# Side-chain recognition between a minibinder and a Dyadobacter HEPN protein

The target is a HEPN domain-containing protein from Dyadobacter.

Target sequence: MASAATLKLLALERLRDAECLIANGNIGGAYYIGGYAIELALKAVVCRKLDIEMFEKDAVPRHISKSFMIHDLSDLITLAGLSRELETHCRSDSAFQISWSLVSDWSEQRRYDLACQPEKAKIFVFSLKIVMLWLQKSW

Starting minibinder sequence: MNLFQILAFLLLKQLVHFDAITEKQAEEIMAKIKGDELSQKEKEKLLQYYEDLATKTFHENIGN

Modelled complex:
Amino acid sequence: MASAATLKLLALERLRDAECLIANGNIGGAYYIGGYAIELALKAVVCRKLDIEMFEKDAVPRHISKSFMIHDLSDLITLAGLSRELETHCRSDSAFQISWSLVSDWSEQRRYDLACQPEKAKIFVFSLKIVMLWLQKSW
Amino acid sequence: MNLFQILAFLLLKQLVHFDAITEKQAEEIMAKIKGDELSQKEKEKLLQYYEDLATKTFHENIGN
């Protein structure tokens, strides 16, 4: 139950939360919270691309909005109509390609090697920023 | 690239994106990070400076 405008603000708040958690040594927390920043941003893009407040109550039939209530970031890219743009940008920008690869594994890689290296958490947070900058062009 | 170099690469590309440094400056900094002229402690101080700059620059520019 959130507008596209609210989803953008929440996405930026989750990114700041991740930065704060890293600064205080909570690497696992930063990874966990940081992935939601991109999920929220992608849902805001869905609303803008479709010109529908998809995630507000009663804005669309429930069987339609339910299909968008997912967490998989690659699937959300598809639902936002960004698959071709993503592929093209990954081919032309290696920093973006690295960043998207790390971010897109978020939900399946949460338990994978998170607590052992602060550099991985910093890389993840900067990857979120690079992906967020790209997404804001569409939100 | 090792994790330290990956972090440097991402930070520097973000700074170039915001015109905070030039592409040539980013290449020079990356060469110092990859090379043997600086000690590891010197490389860490160099990267911390750009990490702080990248964080500040991101928040000054996101949403604009």

All structures and binding outcomes here are computed predictions, not measurements.

## 1. G63H

Binder G63, in the C-terminal loop, hydrogen-bonds through its backbone to target Q136. Relative to the starting design, G63H is predicted to make a roughly equivalent binder. The histidine only grazes target L12 and Q136, and the hydrogen bond is gone, which suggests that this bond contributes little. The starting design remains the best so far.

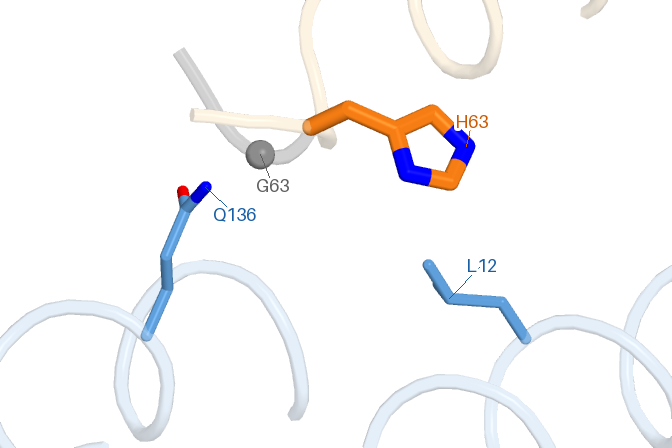
G63H beside target L12 and Q136, with the old side chain gray, the new one orange and target residues blue. Throughout, dashed lines are the polar contacts of just the one model drawn; the text counts only contacts that most of the models share.

## 2. L10F

L10, in the binder's first helix, rests against target A95 and I130. When the L10F candidate is set against the best design so far, its predicted binding is far inferior. The phenylalanine meets target I98 and I123 instead, and binder F9 loses I98. New contacts from binder F58 and I62 to target M132 and L133 do not compensate. The ring is probably too bulky for the space that leucine fills, and L10 stays.

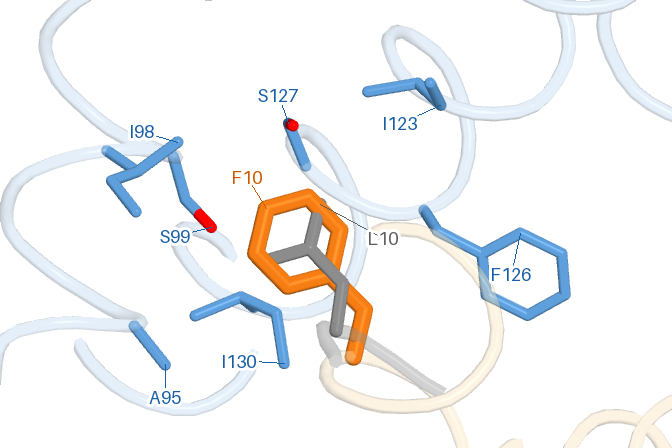
L10F among target A95, I98, S99, I123, F126, S127 and I130.

## 3. F58N

F58, in the binder's third helix, lies against target L15, K129 and L133. If F58N is tested, it is expected to come out far behind the best design so far. No reliable bound arrangement emerges, so the asparagine's contacts cannot be described. A small polar amide is presumably a poor substitute for a ring that covers leucines and the hydrocarbon stem of a lysine. F58 is retained.

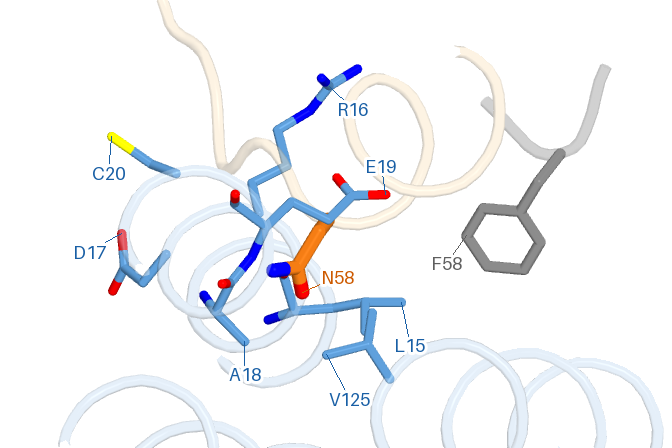
F58N overlaid on the earlier design's pose, near target residues including L15, R16, E19 and V125.

## 4. F58G

Consider F58G, which removes the binder side chain facing target L15, K129 and L133 altogether. It greatly hurts predicted binding, and again the binder cannot be placed with confidence. Glycine may loosen the helix, but the similar result with asparagine points to lost nonpolar surface as the shared cause. The mutation is dropped.

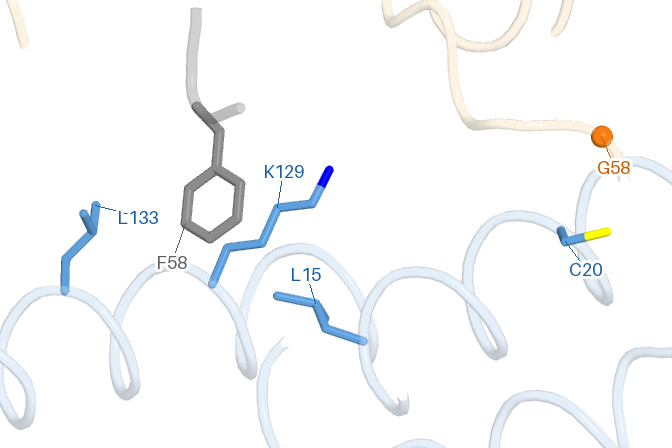
F58G overlaid on the earlier design's pose, with target L15, C20, K129 and L133.

## 5. N64R

The binder's last residue, N64, only brushes target Q136. After N64R, the computed affinity is about the same as that of the best design so far. The arginine finds no lasting partner. Elsewhere, binder L10 and I62 gain packing on target F126 and L133, while binder E51 and H59 lose packing on target F126 and E19. The chain end seems too peripheral to matter much, and N64 stays.

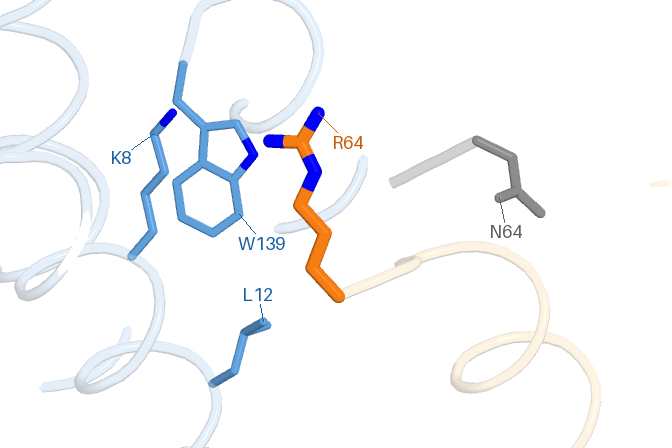
N64R near target K8, L12 and W139, with the old binder overlaid on the new pose.

## 6. T55G

T55, in the binder's third helix, makes only glancing contact with target E19, F126 and K129. The predicted affinity conferred by T55G trails far behind that of the best design so far. The candidate has no dependable binding geometry. Such light contacts do not explain so large a loss, though glycine could leave a gap or make the helix too flexible. T55 is kept.

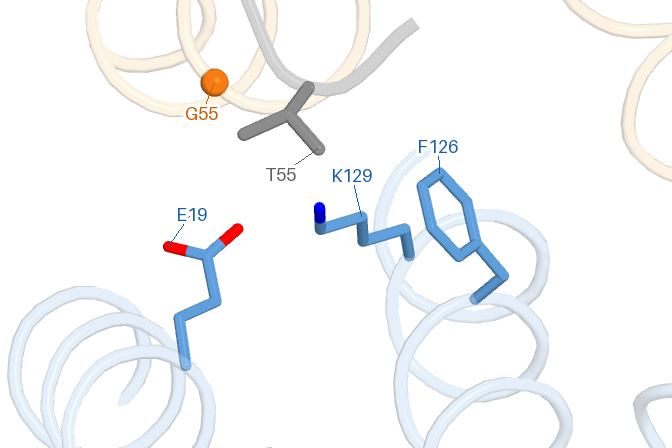
T55G overlaid on the earlier design's pose, with target E19, F126 and K129.

## 7. T55S

Serine at the same binder position, close to target E19, F126 and K129, keeps threonine's hydroxyl and lacks only its methyl group. Relative to the best design so far, T55S is predicted to make a much poorer binder. Its placement on the target is also uncertain. A hydroxyl alone is apparently insufficient: both replacements lack threonine's branched shape, which may fill a small space or orient the hydroxyl. T55 again stays.

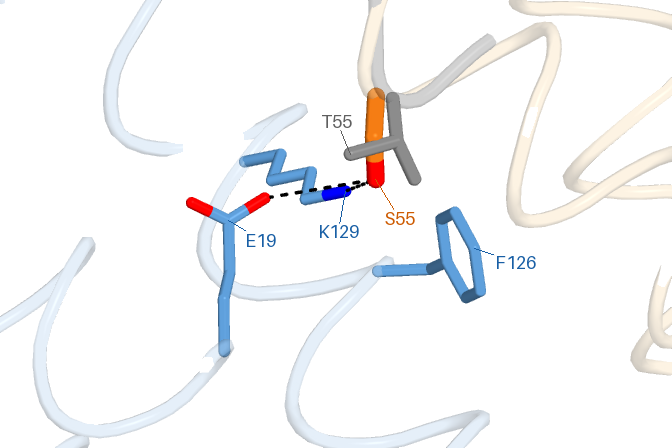
T55S beside target E19, F126 and K129.

## 8. H17M

H17, in the binder's first helix, sits just within reach of target L133. The H17M candidate is compared with the best design so far, and its modelled binding is essentially indistinguishable. Methionine settles against L133, a reasonable nonpolar pairing, but perhaps one too exposed to add much. The mutation is not carried forward.

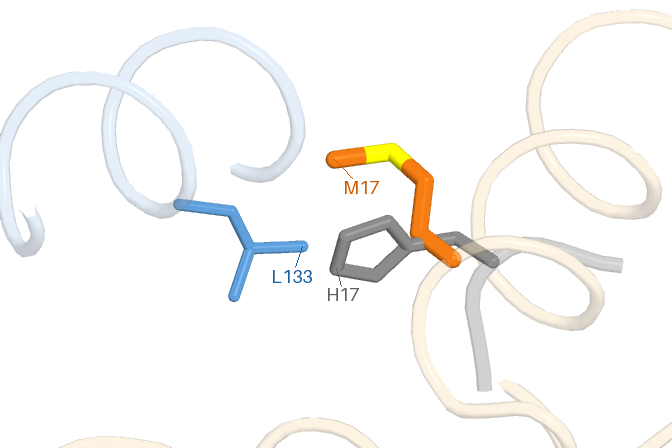
H17M next to target L133.

## 9. G63Q

This mutation puts an amide side chain on the binder's loop glycine, whose backbone bonds to target Q136. If tested, G63Q is expected to finish about level with the best design so far. Glutamine preserves the backbone hydrogen bond and also leans on Q136. Together with G63H, this suggests that neither losing nor adding contact here matters much. G63 remains.

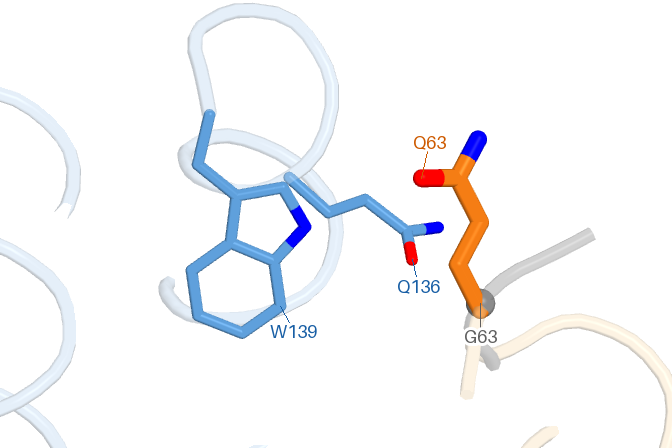
G63Q with target Q136 and W139.

## 10. K13W

Take K13W, in the binder's first helix, where the lysine rests on target A95. It leaves predicted binding about unchanged. Tryptophan touches the same alanine and reaches nothing new, so most of its large ring probably goes unused. K13 is retained.

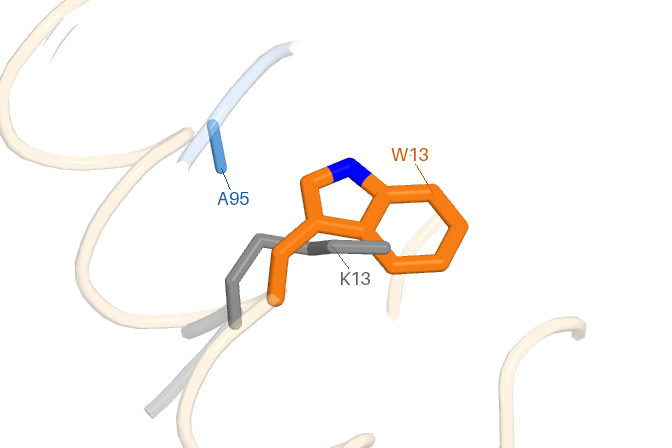
K13W beside target A95.

## 11. L11R

L11, also in the binder's first helix, packs against target F126. After L11R, the predicted affinity is much lower than that of the best design so far. Arginine still touches F126, but binder E51 loses its salt bridge to target K122 and its packing on K122 and F126. Contacts gained by binder L10 and I62 do not offset this. A long, positive side chain probably crowds the aromatic ring and disturbs the neighbouring charge pair. The mutation is discarded.

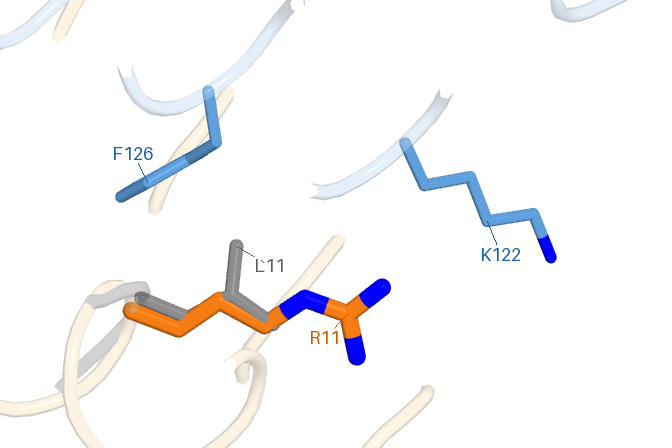
L11R near target K122 and F126.

## 12. L11V

Valine shortens the same binder leucine opposite target F126 while keeping the position nonpolar. The computed affinity conferred by L11V exceeds that of the best design so far. Valine maintains the F126 contact, and binder Q48 gains a hydrogen bond to target K122. Unlike arginine, a compact side chain may let the third helix settle more favorably around F126 and K122. L11V is carried forward.

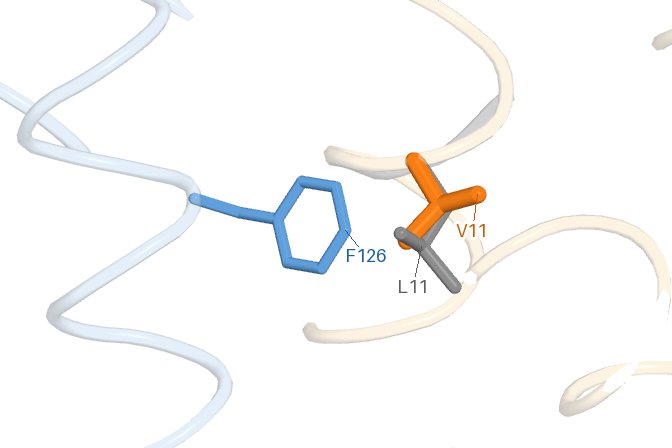
L11V against target F126.

## 13. L3D

L3, near the start of the binder's first helix, touches target E119, K120 and I123. Relative to the best design so far, L3D is predicted to make a better binder. Aspartate stays against K120 and I123 and forms a salt bridge with K120, while binder F4 takes over the contact with target E119. The likely benefit is charge complementarity, which leucine cannot offer a lysine. The best design so far becomes L3D/L11V.

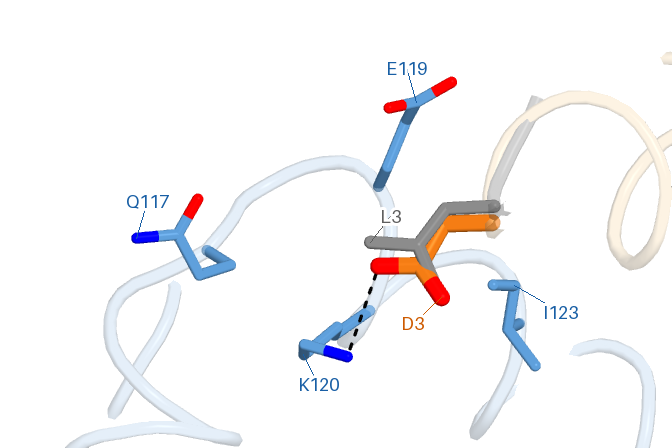
L3D with target Q117, E119, K120 and I123.

## 14. Q14H

In that design, Q14 of the binder's first helix lies against target F126 and K129. Set against the best design so far, the Q14H candidate shows much the same predicted binding. Histidine keeps F126 but gives up K129. Binder L10 and N61 gain target contacts, while binder F4, L7 and H17 lose some, and these shifts may simply cancel. The mutation is not adopted.

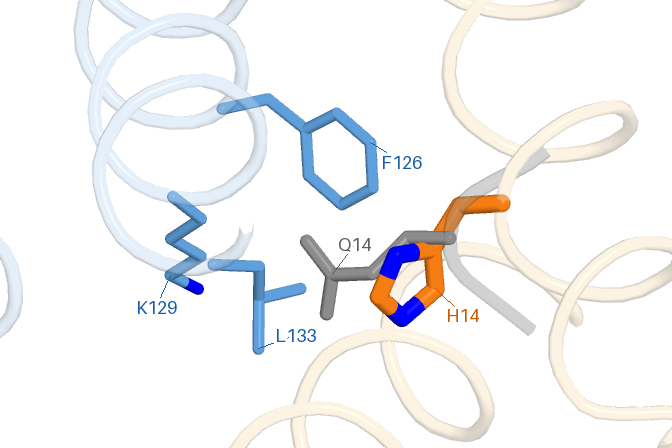
Q14H near target F126, K129 and L133.

## 15. Q14I

Here a branched hydrocarbon replaces the binder glutamine that meets target F126 and K129. If Q14I is tested, it is expected to come out ahead of the best design so far. Isoleucine holds both partners and also reaches target I130. Binder F58 adds target M132 and binder H59 adds target L15, although binder A54 leaves target F126. This largely nonpolar patch probably suits isoleucine better than polar glutamine or histidine. The best design so far becomes L3D/L11V/Q14I.

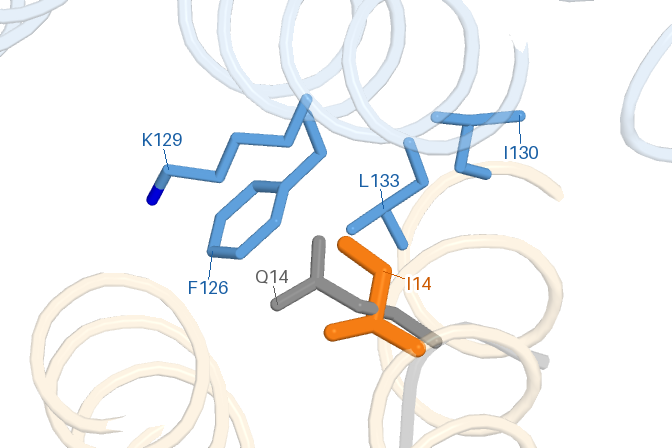
Q14I among target F126, K129, I130 and L133.

## 16. I6L

Turn to I6L, which moves the branch point of a binder side chain in the first helix that rests on target I123. It makes little difference to modelled binding. Leucine touches target I98 as well as I123, and the backbone of binder G63 bonds to target Q136, but binder F9 loses target S94 and I98. Packing seems to be redistributed without net gain, and I6 stays.

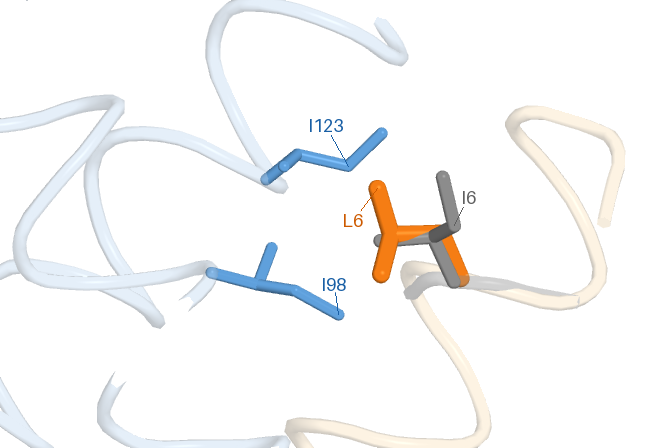
I6L with target I98 and I123.

## 17. F58I

Binder F58 now spans target L15, K129, M132 and L133. After F58I, the predicted affinity is lower than that of the best design so far. Isoleucine reaches only target F126 and K129. Binder I14 loses its packing on K129, binder T55 loses a hydrogen bond it has by now formed to that lysine, and binder H17 leaves target L133. Gains at binder I62 and G63 fall short of compensating. Isoleucine likely supplies some of the nonpolar bulk that asparagine and glycine lack, but not the ring's reach. F58 is kept.

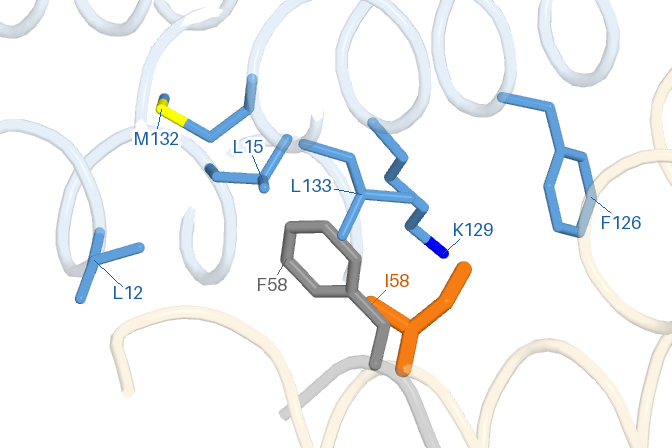
F58I among target L12, L15, F126, K129, M132 and L133.

## 18. F9H

F9, in the binder's first helix, covers target S94, A95 and I98. The predicted affinity conferred by F9H roughly equals that of the best design so far. Histidine keeps A95 and hydrogen-bonds to S94, but leaves I98. Binder K13 gains a salt bridge with target D93 and a contact with target I130, which binder L10 loses. Polar interactions appear to stand in for the lost packing. The mutation is not carried forward.

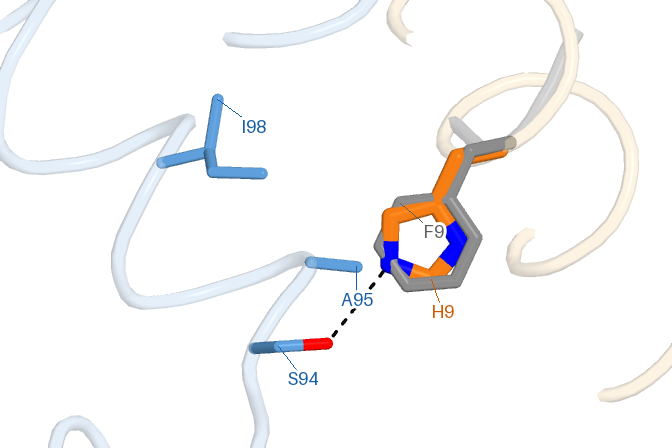
F9H beside target S94, A95 and I98.

## What the target wants from a binder

The best design overall carries L3D/L11V/Q14I. It is predicted to bind far better than the starting design, and its interface is modelled with confidence.

Final sequence: MNDFQILAFLVLKILVHFDAITEKQAEEIMAKIKGDELSQKEKEKLLQYYEDLATKTFHENIGN

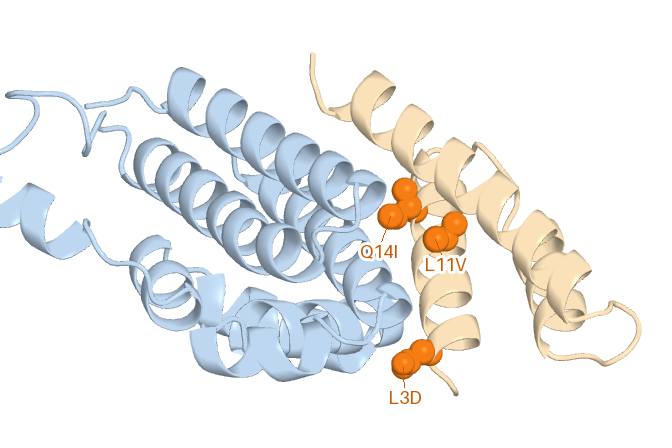
The whole final complex, with the target pale blue, the binder pale orange and the side chains that differ from the start as orange spheres.

The predictions favor a nonpolar helical face laid along target I123, F126, I130 and L133. Binder I6, L7, L10, V11, I14 and F18 supply it, and fit appears to matter more than size. Leucine is preferred to phenylalanine at position 10, valine to leucine at 11, and isoleucine to glutamine or histidine at 14. In the binder's third helix, the predictions favor phenylalanine at 58, reaching across target L15, K129, M132 and L133, and threonine at 55, beside target K129.

Polar partners border this core. An acidic side chain at binder position 3 is favored opposite target K120. Binder Q48 and E51 engage target K122, and binder H59 hydrogen-bonds to target R16 and E19, although no candidate mutates those binder positions.

The substitutions tried at binder positions 6, 9, 13, 17, 63 and 64 barely alter predicted binding, even when they add a contact. The changes the predictions disfavor are aromatic bulk at 10, a long positive side chain at 11, trimming the threonine at 55, and replacing the ring at 58 with a smaller side chain.